The target is an archaeal AbrB/MazE/SpoVT family DNA-binding domain-containing protein.

Target sequence: MPQLVKGGKHVYGWSKVGQTGTVAVPDEALKDYNLKPPSKVILMTASKRSGGFAITTPSLLRNSKLSVILDKMPRLAEFQLPEGEPVKMATKTYCWVKLNSNKTFNVPLETLNKYGVNAGDQLLLVRGSGLALAFIVKGSLIEEARKHVSLPTFN

Starting binder sequence: NFGVKFMSKEFLEKVLDDENFLPKYFLKIYGIDLQKFLESEDPDAPEKFVSKHKDFLASLMKENGISPHDFHDFLFLLPDDQLADAFEEEFINN

All structures here, and all verdicts on whether binding rises, falls or holds, are computed rather than measured.

## Step 1: I29V

What does I29V mean for binding to the target?

Binding is predicted to be unaltered. Binder Ile29, in helix 2, has no lasting contact with the target, and neither does valine, which is one carbon smaller. The starting design remains the current lead.

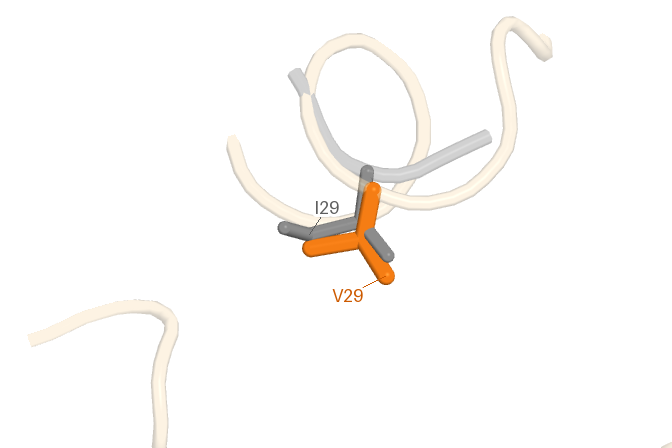
The I29V swap, with the old side chain gray and the new one orange; target residues, blue in these close-ups, are too distant to appear here. The close-ups each come from a single predicted structure, whose polar contacts are dashed; some don't hold up in repeat predictions, and the text doesn't count them.

## Step 2: E41D

Is the effect of E41D on affinity positive, negative or null?

Essentially null, by prediction. Glu41, in a binder loop, only grazes target Arg49. Aspartate keeps the negative charge on a shorter side chain and is just as peripheral. The swap is not kept.

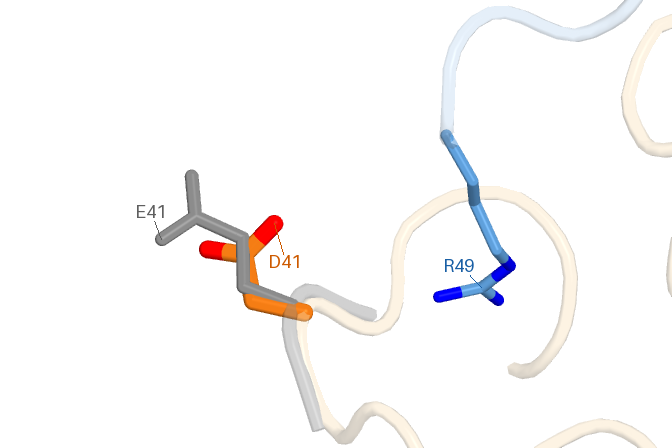
The E41D swap beside target Arg49.

## Step 3: S40E

Would S40E help or hurt the interaction?

Neither, in the model. Binder Ser40, in the same loop, makes a backbone hydrogen bond to target Arg49, and so does glutamate. A bond made through the backbone probably depends little on the side chain. Serine stays.

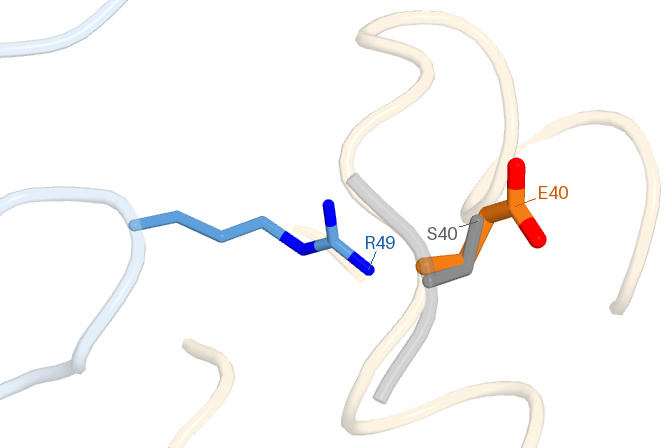
The S40E swap with target Arg49.

## Step 4: L78F

Is the L78F version a better binder than the current lead?

Yes, it is predicted to bind better. Leu78, in binder helix 5, only brushes target Ala46 and Lys92, whereas phenylalanine settles against Lys92. A broad ring can suit the hydrocarbon stretch of a lysine side chain.

Other contacts shift too. Binder Phe37, Phe76 and Leu77 gain packing against target Arg49, Ala134 and Met44, respectively. Leu77 leaves target Ile69, and backbone hydrogen bonds from binder Phe76 to target Lys92 and from binder Pro79 to target Lys48 disappear. The benefit may therefore come from a better overall fit as well as from the ring itself. This design becomes the current lead.

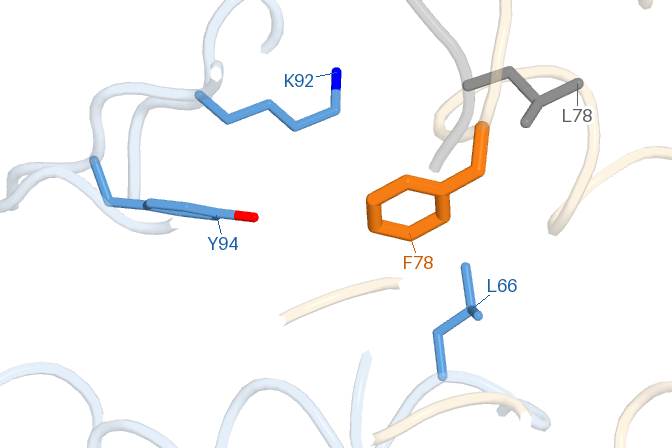
The L78F swap among target Leu66, Lys92 and Tyr94.

## Step 5: L77F

What affinity change is expected from L77F?

None to speak of is predicted. Leu77, in binder helix 5, lies against target Met44, Leu66 and Leu131 and makes a backbone hydrogen bond to target Lys92. Phenylalanine keeps these and also reaches target Leu61, Ile69 and Ala132. Binder Glu19 gains contact with target Ala90, and binder Phe76 with target Met44. Leucine may already serve this hydrophobic patch adequately, and it stays.

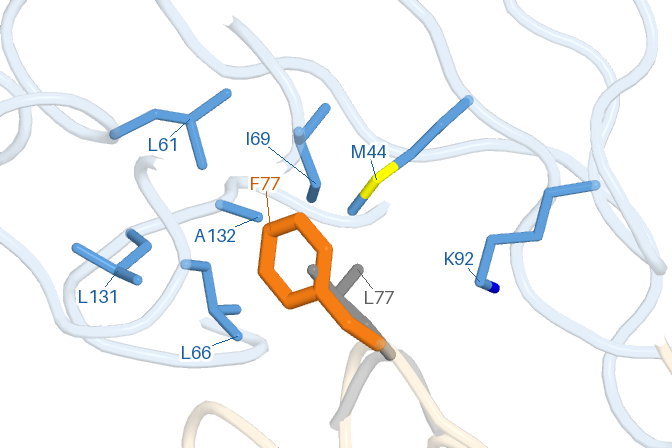
The L77F swap with target Met44, Leu61, Leu66, Ile69, Lys92, Leu131 and Ala132.

## Step 6: H69R and L77F

What is the binding consequence of pairing H69R with L77F?

Computed binding is about the same. In binder helix 5, neither histidine nor arginine at position 69 engages the target steadily, while Phe77 spreads over the same hydrophobic patch as in step 5. Among the other shifts, binder Asn93 gains a hydrogen bond to the backbone of target Gly7, and binder Glu47 loses a salt bridge to target Lys6. Neither swap is carried forward.

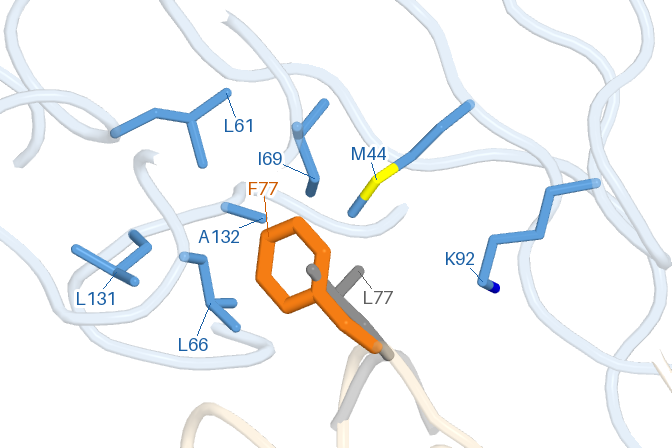
The L77F swap of this pair, near target Met44, Leu61, Leu66, Ile69 and Leu131.

## Step 7: D80T

Does D80T have a positive, negative or null effect on affinity?

The predicted effect is strongly negative. Asp80, in the loop after binder helix 5, rests against target Arg49 and forms a salt bridge with it. Neutral threonine cannot pair with that charge and holds no steady target contact.

Binder Phe37 also loses its packing and backbone hydrogen bond with Arg49, and the salt bridge from binder Glu47 to target Lys6 goes, although binder Asp42 gains a backbone hydrogen bond to Arg49. Asp80 seems to hold the arginine where other binder residues can use it, and the current lead keeps it.

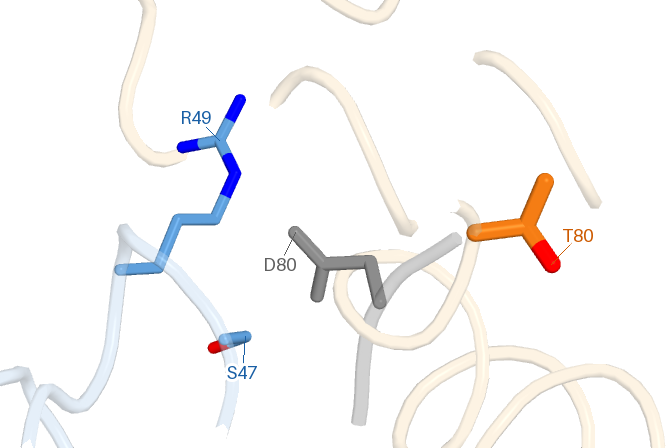
The D80T swap with target Ser47 and Arg49.

## Step 8: L77F and Q82E

Would L77F together with Q82E help or hurt?

Neither, really, as modelled. Gln82, in binder helix 6, leans on target Arg49 and hydrogen-bonds to target Ser50. Glutamate stays against Arg49 but bonds to target Ser140 instead, and its charge yields no new salt bridge. Binder Phe77 here trades target Leu131 for Ala132, which binder Phe76 stops touching. These exchanges may roughly balance, and both swaps are set aside.

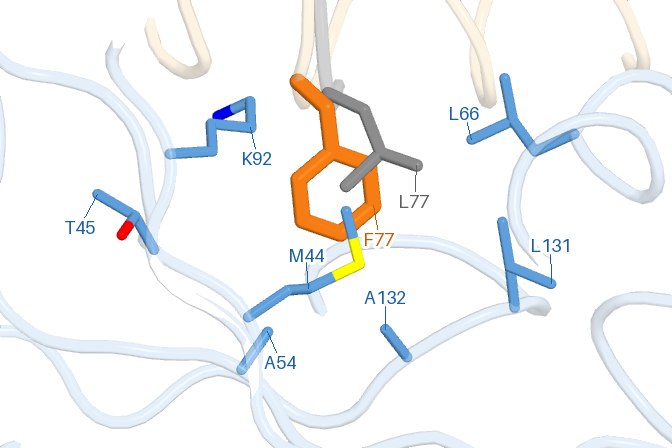
The L77F swap of this pair, with target Met44, Leu66, Lys92, Leu131 and Ala132.

## Step 9: E19K and D70T

Does the version with E19K and D70T bind better than the current lead?

No, they are predicted to be on par. Glu19, in a binder loop, touches target Thr91, and lysine touches both Thr91 and the adjacent Ala90. In binder helix 5, position 70 sits against target Lys65 as either aspartate or threonine. Neither original acid forms a salt bridge with the target, which may be why their charges appear dispensable. The current lead is unchanged.

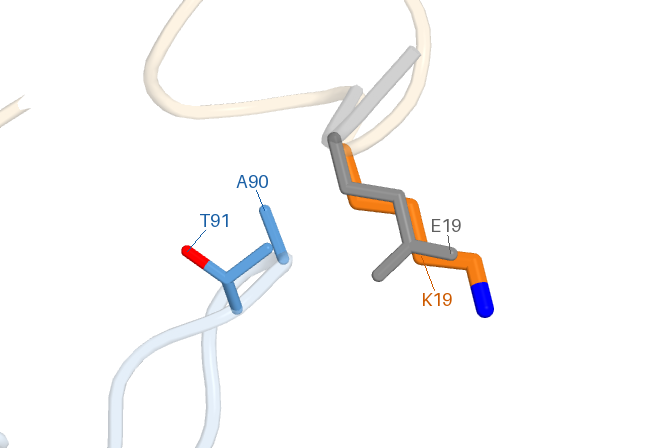
The E19K swap beside target Ala90 and Thr91.

## Step 10: L77F and P79V

What is the expected affinity change for L77F combined with P79V?

An increase is predicted. Both positions lie in binder helix 5. Phe77 keeps leucine's contacts with target Met44, Leu66 and Leu131 and adds Thr56, Leu61, Ile69 and Ala132, while giving up the backbone hydrogen bond to target Lys92. Binder Phe78 also leaves Lys92. Binder Pro79 only skims target Ser47, and valine has no lasting target contact.

L77F alone was neutral, so P79V appears to matter, but its own contacts do not show how. Replacing a rigid proline might let the end of the helix seat the rings differently. Since P79V is not tried alone, the gain belongs to the pair, and both swaps enter the current lead.

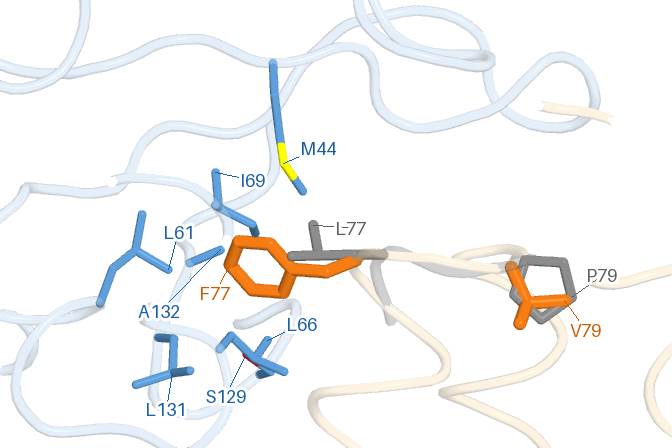
The L77F and P79V swaps with target Met44, Leu61, Leu66, Ile69, Ser129, Leu131 and Ala132.

## Step 11: F37Y

How does binding respond to F37Y?

It is computed to be much the same. Phe37, in binder helix 3, lies against target Arg49 and makes a backbone hydrogen bond to it. Tyrosine preserves both and adds another hydrogen bond to the arginine. Such a bond may gain little because it replaces bonds to water. Phenylalanine stays.

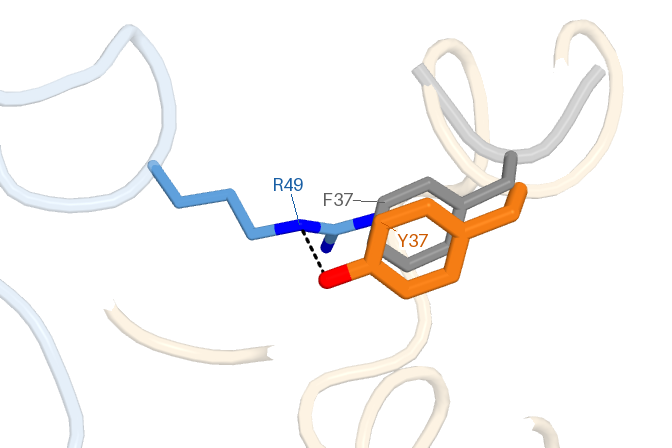
The F37Y swap next to target Arg49.

## Step 12: V15L and L16D

Is the joint effect of V15L and L16D positive, negative or null?

Negative, according to the prediction. In binder helix 1, position 15 only grazes target Ala90 as valine or leucine. Binder Leu16, however, nestles among target Val68, Ile69, Lys72 and Met89, and aspartate loses Val68 and Ile69. Putting a short, charged side chain on that hydrophobic surface is the likelier cause, though the swaps are not tested separately. Both are dropped.

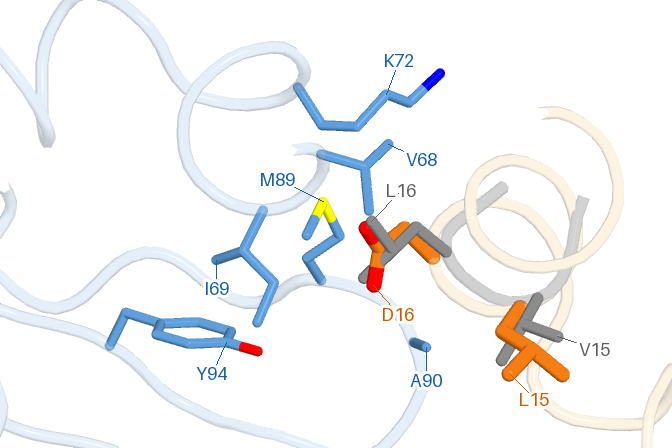
The V15L and L16D swaps with target Val68, Ile69, Lys72, Met89, Ala90 and Tyr94.

## Step 13: E19Q

Would E19Q help or hurt the interaction with the target?

It is expected to do neither. Binder Glu19 contacts target Ala90 and Thr91 from its loop, and the similarly sized but neutral glutamine keeps only Ala90. As in step 9, a negative charge seems unnecessary here. The swap is not adopted.

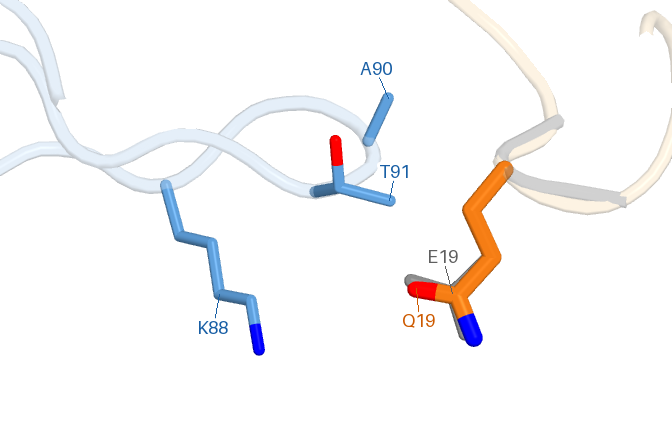
The E19Q swap near target Lys88, Ala90 and Thr91.

## Step 14: F77N

Is the F77N version a better binder than the current lead?

No, it is predicted to be a poorer one. Asparagine at this site in binder helix 5 still touches target Met44 and Leu66 but loses Thr56, Leu61, Ile69, Leu131 and Ala132. Binder Asp73 also loses its hydrogen bond to target Ser129, and binder Phe76 leaves target Met44. The backbone hydrogen bond to target Lys92 returns, but apparently cannot make up for a small polar group in a hydrophobic patch. Phe77 is retained.

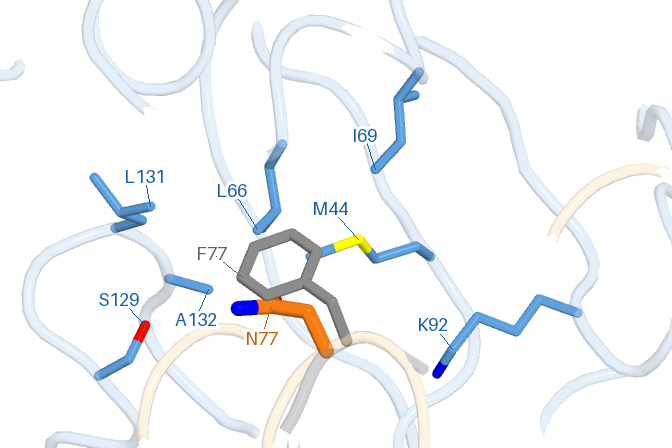
The F77N swap with target Met44, Leu66, Ile69, Lys92, Ser129, Leu131 and Ala132.

## Step 15: H72Q

What change in affinity should H72Q bring?

Hardly any, by computation. His72, in binder helix 5, hydrogen-bonds to the backbone of target Gly128 and rests on target Ser129. Glutamine does both, plausibly because its amide offers similar polar chemistry, although binder Phe76 slips away from Ser129. Histidine stays.

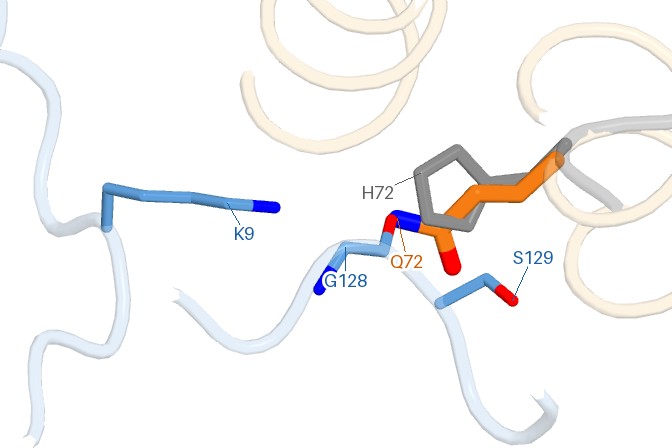
The H72Q swap with target Lys9, Gly128 and Ser129.

## Step 16: E13A

What does E13A do to binding?

Modelled binding is essentially unaltered. Glu13, in binder helix 1, lies against target Val68, while the small alanine only brushes Val68 and target Lys72. Binder Lys9 gains contact with Val68, perhaps covering the loss. The current lead stands.

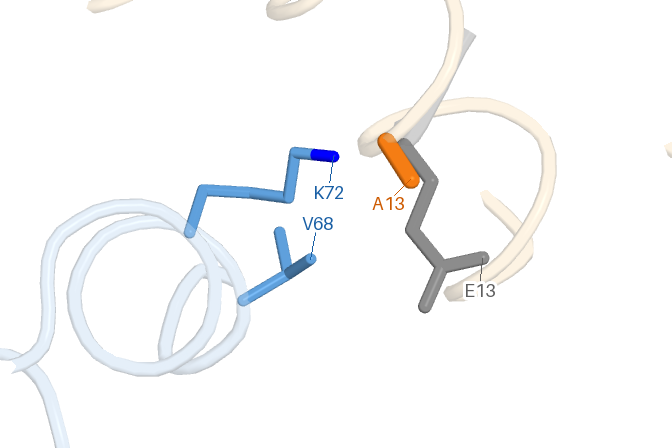
The E13A swap beside target Val68 and Lys72.

## Step 17: K9Y

Is K9Y positive, negative or null for affinity?

The predicted effect is about null. Lys9, in binder helix 1, forms a salt bridge with target Asp71. Tyrosine replaces it with a hydrogen bond and lays its ring against target Val68 and Asp71. This looks like an even trade, and the swap is left out.

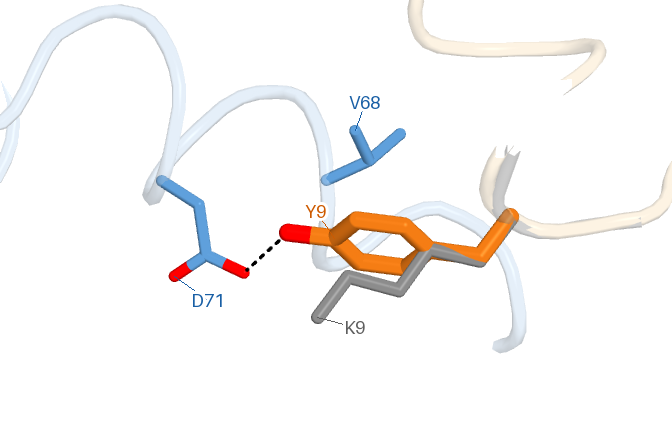
The K9Y swap with target Val68 and Asp71.

## Step 18: G3D and L57F

Would G3D with L57F help or hurt?

Neither, the prediction suggests. Binder position 3 is in a loop and position 57 in helix 4. Neither holds a contact with the target before or after, so the added charge and bulk probably leave the interface alone. Neither swap is kept.

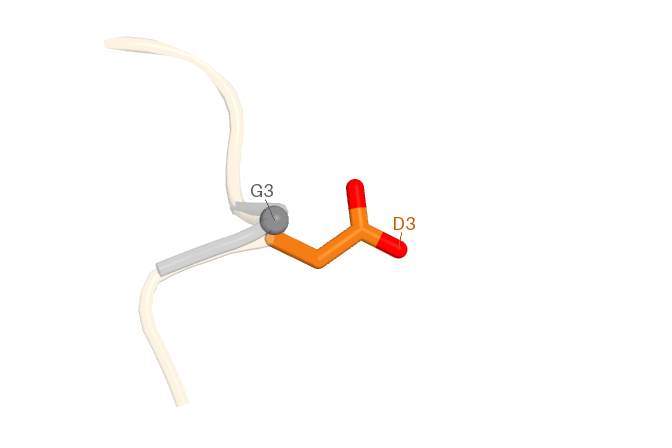
The G3D swap, with no target residue near enough to draw.

## The resulting design

Which design comes out best?

The one from step 10, carrying L77F, L78F and P79V. It is predicted to bind far better than the starting design, and its interface is modelled with confidence.

Final binder sequence: NFGVKFMSKEFLEKVLDDENFLPKYFLKIYGIDLQKFLESEDPDAPEKFVSKHKDFLASLMKENGISPHDFHDFLFFFVDDQLADAFEEEFINN

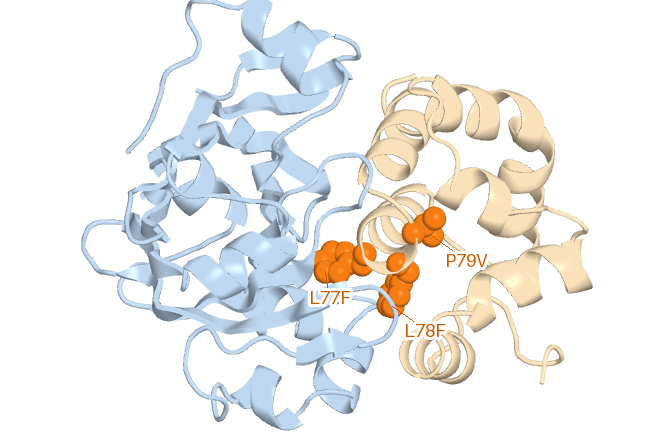
The whole final complex, with the target pale blue, the binder pale orange and the side chains changed by L77F, L78F and P79V as orange spheres.

## What the target wants

What do the predictions favor in a binder for this target?

They favor large hydrophobic side chains on binder helix 5. Phe76 covers target Met44, Ala54, Ala132 and Ala134, Phe77 fills the patch around target Leu61, Leu66 and Leu131, and Phe78 ends up against target Leu66 and Ile69. Phenylalanine at 78 helps as a single swap, whereas at 77 it comes out ahead only alongside Val79. On binder helix 1, a hydrophobic residue such as Leu16 appears to suit target Val68 and Ile69.

They also favor aspartate at binder position 80, paired with target Arg49, around which binder Phe37, Ser40, Pro46 and Gln82 gather. The modelled salt bridges from binder Asp17 to target Lys72, and from binder Asp85 and Glu88 to target Lys9, go untested.

Binder positions 9, 13, 19, 37, 40 and 72 tolerate the swaps tried, and extra contacts alone do not ensure a predicted gain. The predictions argue against losing the Asp80 salt bridge, against a small polar residue at 77 and, less certainly, against an acid at 16.